# Side-chain swaps in a minibinder for 3-isopropylmalate dehydratase

The target is the small subunit of an archaeal 3-isopropylmalate dehydratase.

Target sequence: MSSKWQDTIEGKVWVFPDNVDTDVITSGKYLNDLNAMLNHILAPLNSEFPKKVQKGDIIVAGENFGCGSSRETAPEILQMKGIAAIIAGSFARIFYRNSISIGLPIFEIKGIKDNFSTGDVAKINLLTAEIENITQNKAFHAEKFPPLLLDILKAGGELKLLYAEVKEKKKALKAAGKL

Starting binder: DLLAEAVVEYLEKIFKKYGISLKEFLKRMSSYNDGNRFKNLEEEYKLKRRNGKTDREILKEFVKVVIKLEEDDDD

Structure prediction before any mutation:
């Protein structure tokens, strides 16, 4: 569990435009068939994405990523498909919160999509929020995660953080002879 | 009992430090994709407040559920 956290992510970039809405990320057409949904994520915008995305890949997008209705398994579906992080000009507030809550790192940098092409390799330091387009030799800085959000990300999600705190408190009480 | 109090105290420190309300926290936990375990927590919060429960009592009830889930999930 704890060995899954890495301070850095390096992966292939997939670039998407402004206003990528949750219905494009997770089509309602496939709500009853997880495998079909996973094979069609973002397909209207890039038909190669569901076919070729690999664990560790990174999304770079424009403004308002994750906009639309609250059919909000979208961050989870992207994570299940292997997306390790998302960098966008901005995010819908609910999408942002849901992403952090499941341990999916996301970063806001205005204008970022114009600095990447699909197929570029990016490197992200999750502690410093330093971001590189290795292919184009460009560097960027996002705002660092506040300590609480970083703790959530390190645990792999909000519920997992709570489980870790339960375990830690239980251990401390046992050591003190109180359990 | 002692475990639930320790976890409640931890969460209360976090809420105070970051200005997080229990309602906002429970709303966010209801959006978590760990399935049906935490559906409708914001509605339950509102009902419990109308029935006279304090935020601390509501948080402790939530924490007891988390403790049971951690026990089941861990083995």
């Amino acid at each position: 569990m704890s060995s899954k956290w890495q301070d850095t992510i390096e992966g292939k970039v997939w670039v998407f435009p402004d206003n990528v809405d949750t219905d494009v990320i997770t089509s309602g057409k496939y709500l009853n068939d997880l495998n079909a949904m996973l094979n069609h994520i973002l397909a209207p915008l890039n038909s190669e994405f569901p076919k070729k995305v690999q664990k560790g890949d990174i999304i770079v997008a424009g403004e308002n990523f994750g906009c639309g209705s609250s059919r909000e398994t979208a961050p989870e579906i992207l994570q299940m498909k292997g997306i390790a992080a998302i960098i966008a000009g901005s995010f819908a507030r609910i999408f942002y919160r849901n992403s952090i809550s499941i341990g999916l790192p996301i970063f806001e940098i205005k204008g970022i999509k114009d600095n990447f092409s699909t197929g570029d390799v990016a490197k992200i330091n999750l502690l410093t929020a330093e971001i590189e387009n290795i292919t184009q030799n460009k560097a960027f800085h996002a705002e660092k995660f506040p300590p609480l959000l970083l703790d959530i990300l390190k645990a792999g999600g909000e519920l997992k953080l709570l489980y870790a705190e339960v375990k830690e408190k239980k251990k401390a009480l046992k050591a003190a002879g109180k359990l | 009992d002692l475990l639930a109090e320790a976890v409640v105290e931890y969460l209360e420190k976090i809420f105070k430090k970051y200005g997080i309300s229990l309602k906002e926290f429970l709303k966010r936990m209801s959006s978590y994709n760990d399935g049906n375990r935490f559906k409708n927590l914001e509605e339950e919060y509102k009902l419990k407040r109308r029935n006279g429960k304090t935020d601390r009592e509501i948080l402790k009830e939530f924490v007891k559920v988390v403790i049971k889930l951690e026990e089941d999930d861990d083995d």

All structures and binding effects described here are computed predictions, not measurements.

## Trial 1: L2F

L2F leaves the modelled interaction about as strong as before. The binder's Leu2, in helix 1, only grazes target Leu173 and Lys178, while the larger phenylalanine rests against both. Elsewhere, binder Asp34 loses target Leu159. The starting design remains the current lead.

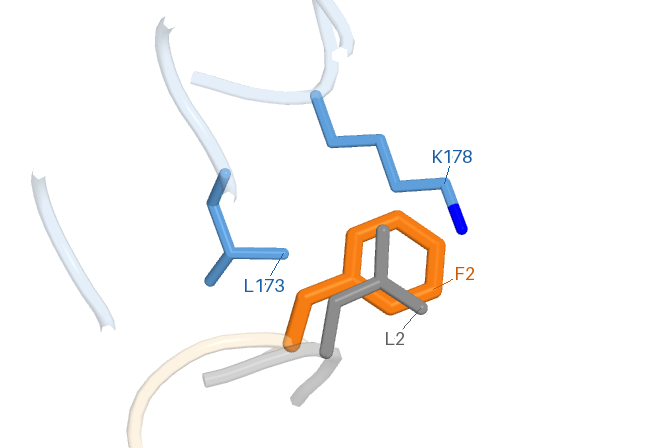
L2F beside target Leu173 and Lys178, with the old side chain gray, the new one orange and target residues blue. Only one of the repeated predictions is pictured each time, with dashes for its possible hydrogen bonds; the text counts only contacts that most of the models share.

## Trial 2: A6F and I14V

With A6F and I14V, the modelled interaction gets much weaker. In the current lead, these helix 1 residues touch target Lys169 and Leu148, respectively. The variant cannot be placed reliably, so crowding at position 6 and lost hydrophobic contact at 14 are only possible explanations.

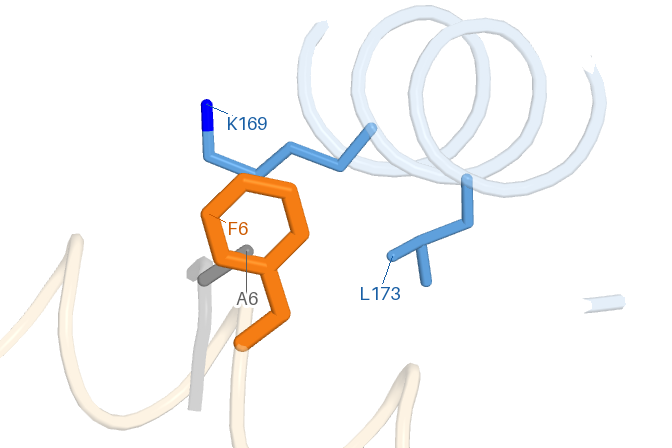
A6F with target Lys169 and Leu173.

## Trial 3: R28I and F38E

R28I and F38E bring a large predicted loss. The binder's Arg28, in helix 2, forms a salt bridge with target Glu158, despite lying near the positive Arg97. Binder Phe38, in a loop, covers target Leu159. No trustworthy pose emerges, but removing a salt bridge and putting charge beside a leucine could both hurt.

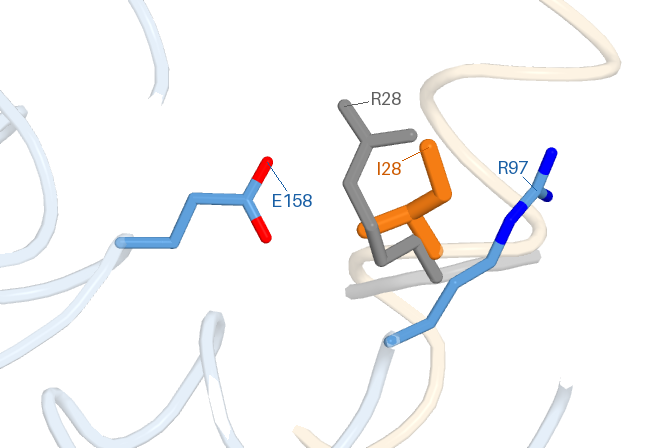
R28I laid onto the earlier pose, with target Arg97 and Glu158.

## Trial 4: L11N and Y32Q

The modelled interaction gets stronger with L11N and Y32Q. Binder position 11 trades packing against target Leu162 for a hydrogen bond to Glu165. In the loop, binder Tyr32 lies against target Ser101, Ile102 and Leu159, whereas glutamine hydrogen-bonds to Ser101. Amides may suit these polar neighbours, though neither swap can be credited alone. Both enter the current lead.

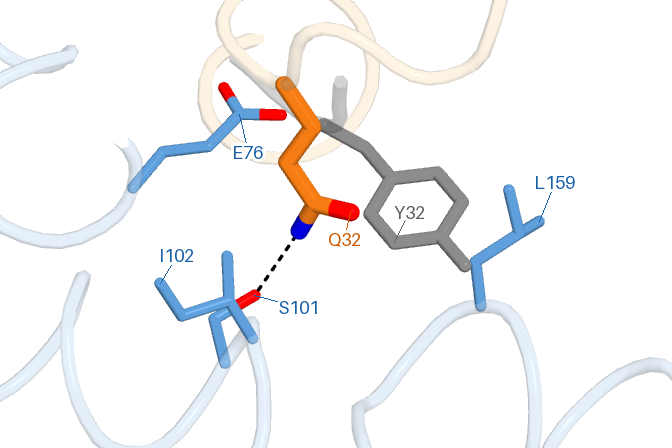
Y32Q with target Glu76, Ser101, Ile102 and Leu159, the old binder laid onto the new pose.

## Trial 5: Y10F and F38T

A large predicted loss follows Y10F and F38T. Binder Phe10 keeps the tyrosine's contacts with target Glu165 and Lys169, but Thr38 no longer holds Leu159. Nearby binder residues Asn33, Asp34 and Arg37 also lose contacts. This suggests a loosened loop, although the missing tyrosine hydroxyl may contribute.

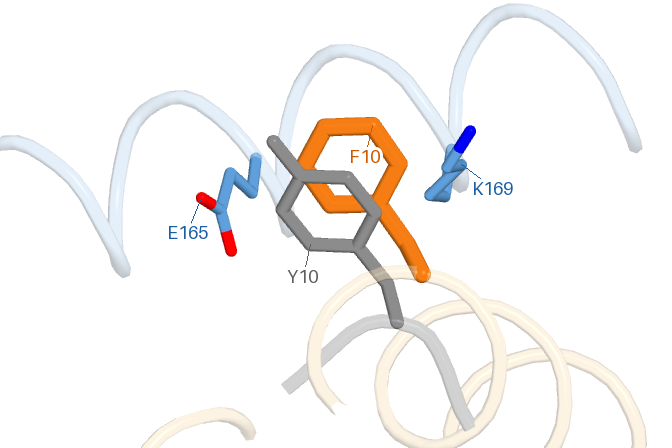
Y10F with target Glu165 and Lys169.

## Trial 6: Y18M

Y18M makes the modelled interaction weaker. At the end of helix 1, binder Tyr18 rests on target Leu148, while methionine meets Leu149 instead. One leucine partner replaces another, so the contacts do not explain the decline.

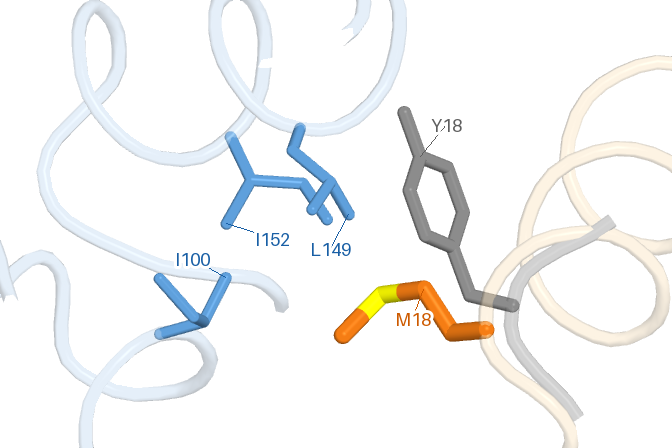
Y18M with target Ile100, Leu149 and Ile152, the old binder laid onto the new pose.

## Trial 7: Y18M and I20S

Together, Y18M and I20S give a predicted gain over the current lead. Binder Met18 now nestles among target Arg97, Ile100, Leu149 and Ile152. Loop position 20 goes from brushing target Leu148 to touching Arg97. Binder Tyr10 picks up target Leu148, Leu161 and a hydrogen bond to Asp151, while Asn11 loses its bond to Glu165.

Since Y18M alone is a predicted loss, serine makes the difference in this background, perhaps by letting the flexible methionine settle deeper. Both swaps are carried forward.

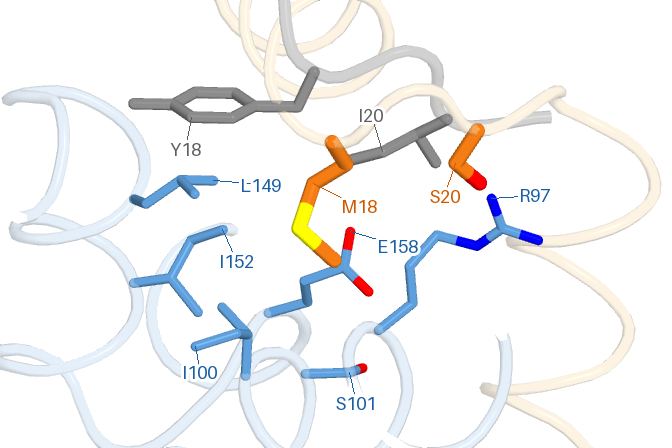
Y18M and I20S with target Arg97, Ile100, Ser101, Leu149, Ile152 and Glu158, the old binder laid onto the new pose.

## Trial 8: E70A

E70A produces no clear predicted change. The binder's Glu70, in helix 4, lies against target Tyr163, Val166 and Lys167 and forms a salt bridge with Lys170. Alanine keeps only Tyr163, but binder Glu71 takes over the bridge, which may compensate. The current lead stands.

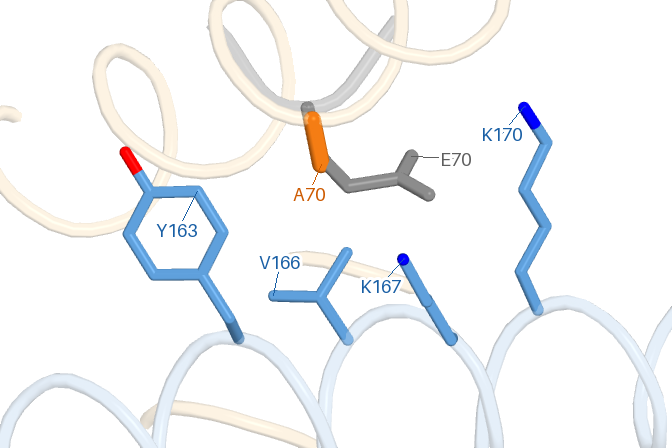
E70A with target Tyr163, Val166, Lys167 and Lys170.

## Trial 9: F38I and E71R

The modelled interaction weakens with F38I and E71R. Binder Ile38 still touches target Leu159, while position 71 loses its marginal contact with Lys170. Isoleucine may replace the ring imperfectly, or arginine may be repelled by the lysine; this trial cannot separate the two.

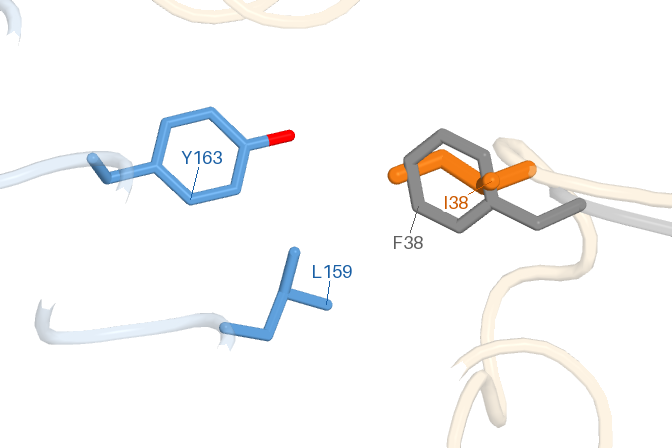
F38I with target Leu159 and Tyr163.

## Trial 10: L2P

L2P yields a predicted gain. Where binder Leu2 skims target Leu173 and Lys178, proline sits against Leu173. Phenylalanine also added contact here without helping, so the benefit may come from proline's rigid ring, which suits the start of a helix. Contacts also shift elsewhere, with binder Glu24 now packing against target Arg97. Pro2 joins the current lead.

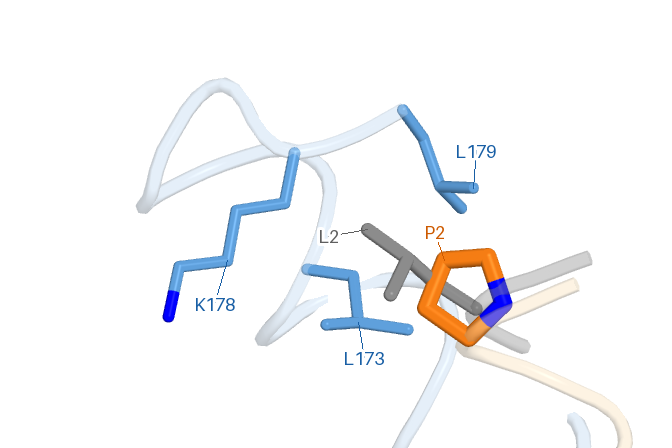
L2P with target Leu173, Lys178 and Leu179.

## Trial 11: M18Q and R28A

M18Q with R28A is a predicted loss. Binder Gln18 keeps target Leu149 but gives up Arg97 and Ile100. Binder Ala28 cannot make the arginine's hydrogen bond to target Ser101 or its salt bridge to Glu158. Either loss could outweigh the relief of removing a positive charge near Arg97.

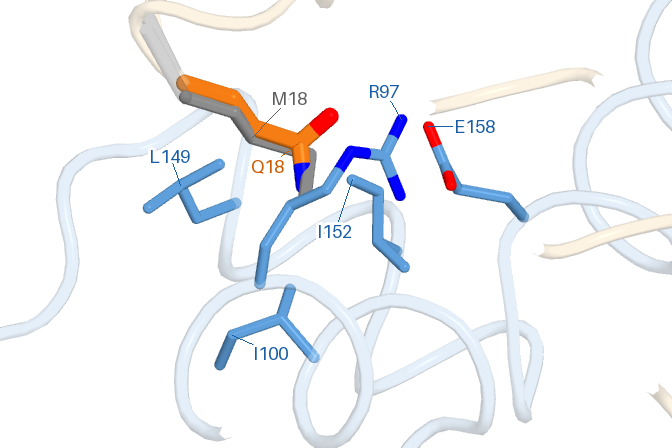
M18Q with target Arg97, Ile100, Leu149, Ile152 and Glu158.

## Trial 12: E61D and E70I

After E61D and E70I, predicted binding is essentially unchanged. Binder position 61 has no lasting target contact with either side chain. Binder Ile70 preserves the packing against target Tyr163, Val166 and Lys167, and Glu71 again picks up the Lys170 salt bridge. Neither swap is kept.

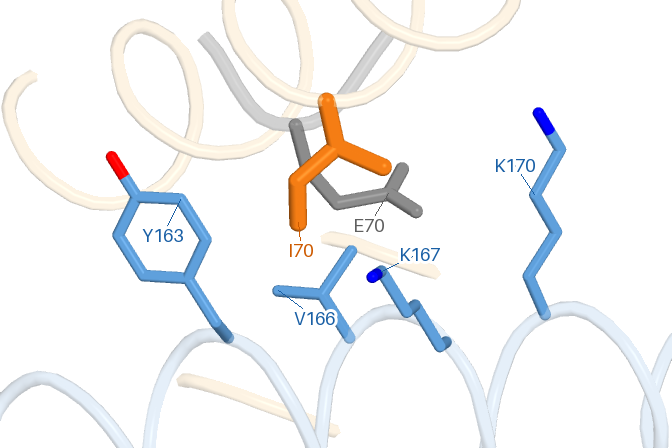
E70I with target Tyr163, Val166, Lys167 and Lys170.

## Trial 13: M18E and F25N

M18E and F25N make the modelled interaction far weaker. Binder Glu18 leaves the methionine's site at target Arg97, Ile100 and Leu149 and touches Leu148 instead. In helix 2, Asn25 hardly reaches target Glu158, which Phe25 lies against. Binder Tyr10 also loses target Leu148, Asp151 and Leu161. A charge probably suits the largely hydrophobic site poorly, though losing the ring at 25 may matter too.

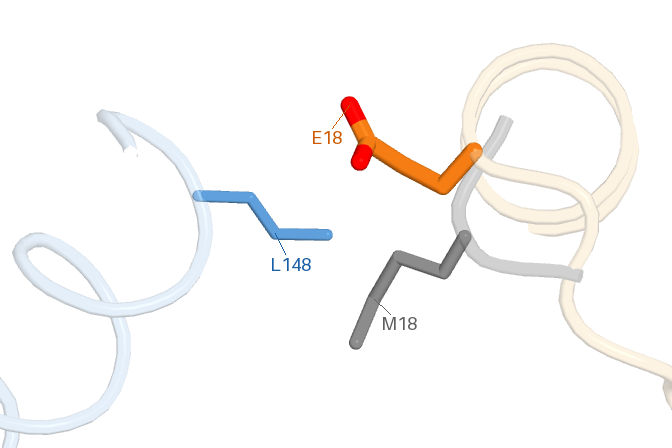
M18E with target Leu148, the old binder laid onto the new pose.

## Trial 14: S31K and E70I

Predicted binding holds roughly level with S31K and E70I. Binder Ser31, in helix 2, grazes target Glu72, Thr73 and Glu76; lysine leans on Glu72 without forming a salt bridge. Binder Ile70 keeps its packing, and Glu71 once more pairs with target Lys170. The current lead is retained.

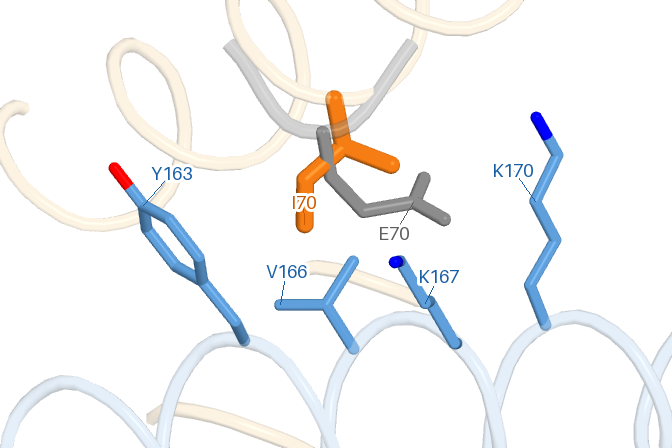
E70I, here from the S31K variant, with target Tyr163, Val166, Lys167 and Lys170.

## Trial 15: V7I and E24A

With V7I and E24A comes a predicted loss. In helix 1, binder Ile7 adds target Glu165 and Lys169 to the valine's contact with Val166. Binder Ala24, however, forfeits the packing and salt bridge with target Arg97, and Arg28 loses its hydrogen bond to Ser101. The lost polar contacts are a plausible cause, but crowding at 7 is not excluded.

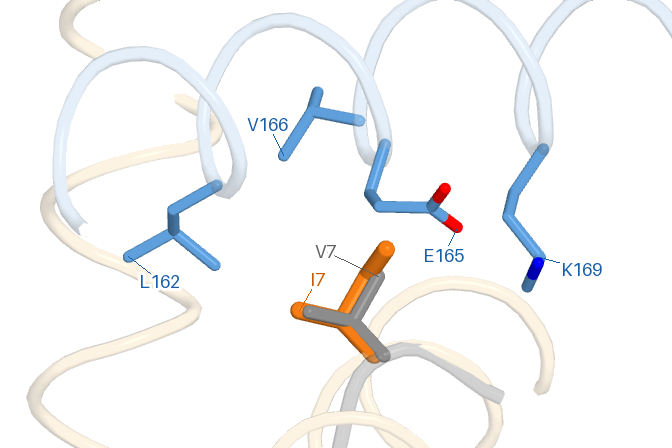
V7I with target Leu162, Glu165, Val166 and Lys169.

## Trial 16: F38Q and I67S

The modelled interaction gets weaker with F38Q and I67S. Binder Gln38 scarcely reaches target Leu159. In helix 4, position 67 exchanges packing against target Val166 for hydrogen bonding to Lys170, and binder Leu69 and Glu70 lose Tyr163. The new polar bonding apparently does not repay the lost hydrophobic contact.

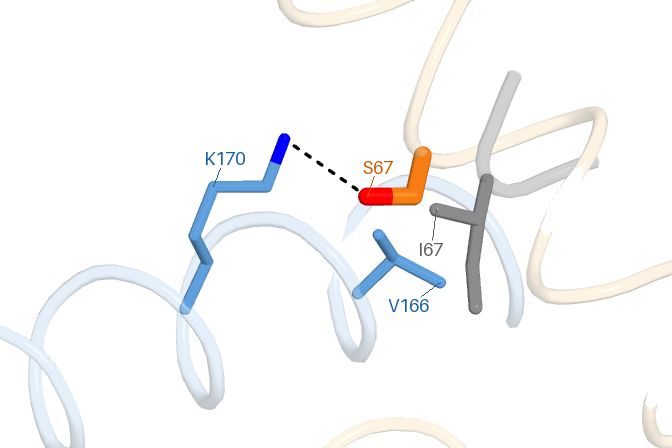
I67S with target Val166 and Lys170.

## What this target wants from a binder

The best design comes from trial 10 and carries L2P, L11N, Y18M, I20S and Y32Q. It is a large predicted gain over the start, with a confidently modelled interface.

Final binder: DPLAEAVVEYNEKIFKKMGSSLKEFLKRMSSQNDGNRFKNLEEEYKLKRRNGKTDREILKEFVKVVIKLEEDDDD

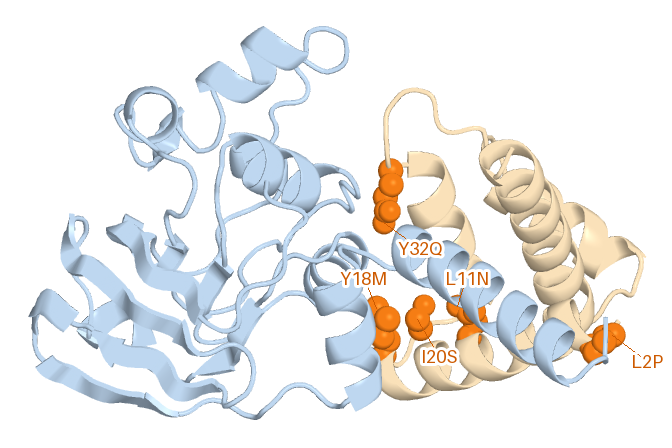
The final complex, with the target pale blue, the binder pale orange and side chains that differ from the start as orange spheres.

The predictions favor hydrophobic cover along the target helix running from Leu159 to Leu173. The binder supplies it through Pro2, Leu3 and Val7 in helix 1, Met29 and Phe38 over target Leu159, and Phe62, Val66 and Ile67 in helix 4. Around target Ile100, Leu148 and Leu149, they favor binder Tyr10, Ile14 and Met18, the last accompanied by a small serine at 20.

Polar partners complete the favored interface: binder Tyr10 with target Asp151, Glu24 with Arg97, Arg28 with Glu158, and Gln32 with Ser101. Asn11 arrives with Gln32, but its own role is unresolved. Binder position 70 tolerates alanine or isoleucine, apparently because Glu71 can pair with target Lys170.

The predictions argue against polar or charged residues at binder position 18, against replacing Phe38, and against removing the charges at 24 and 28. These warnings all rest on paired swaps, so each position's share remains uncertain.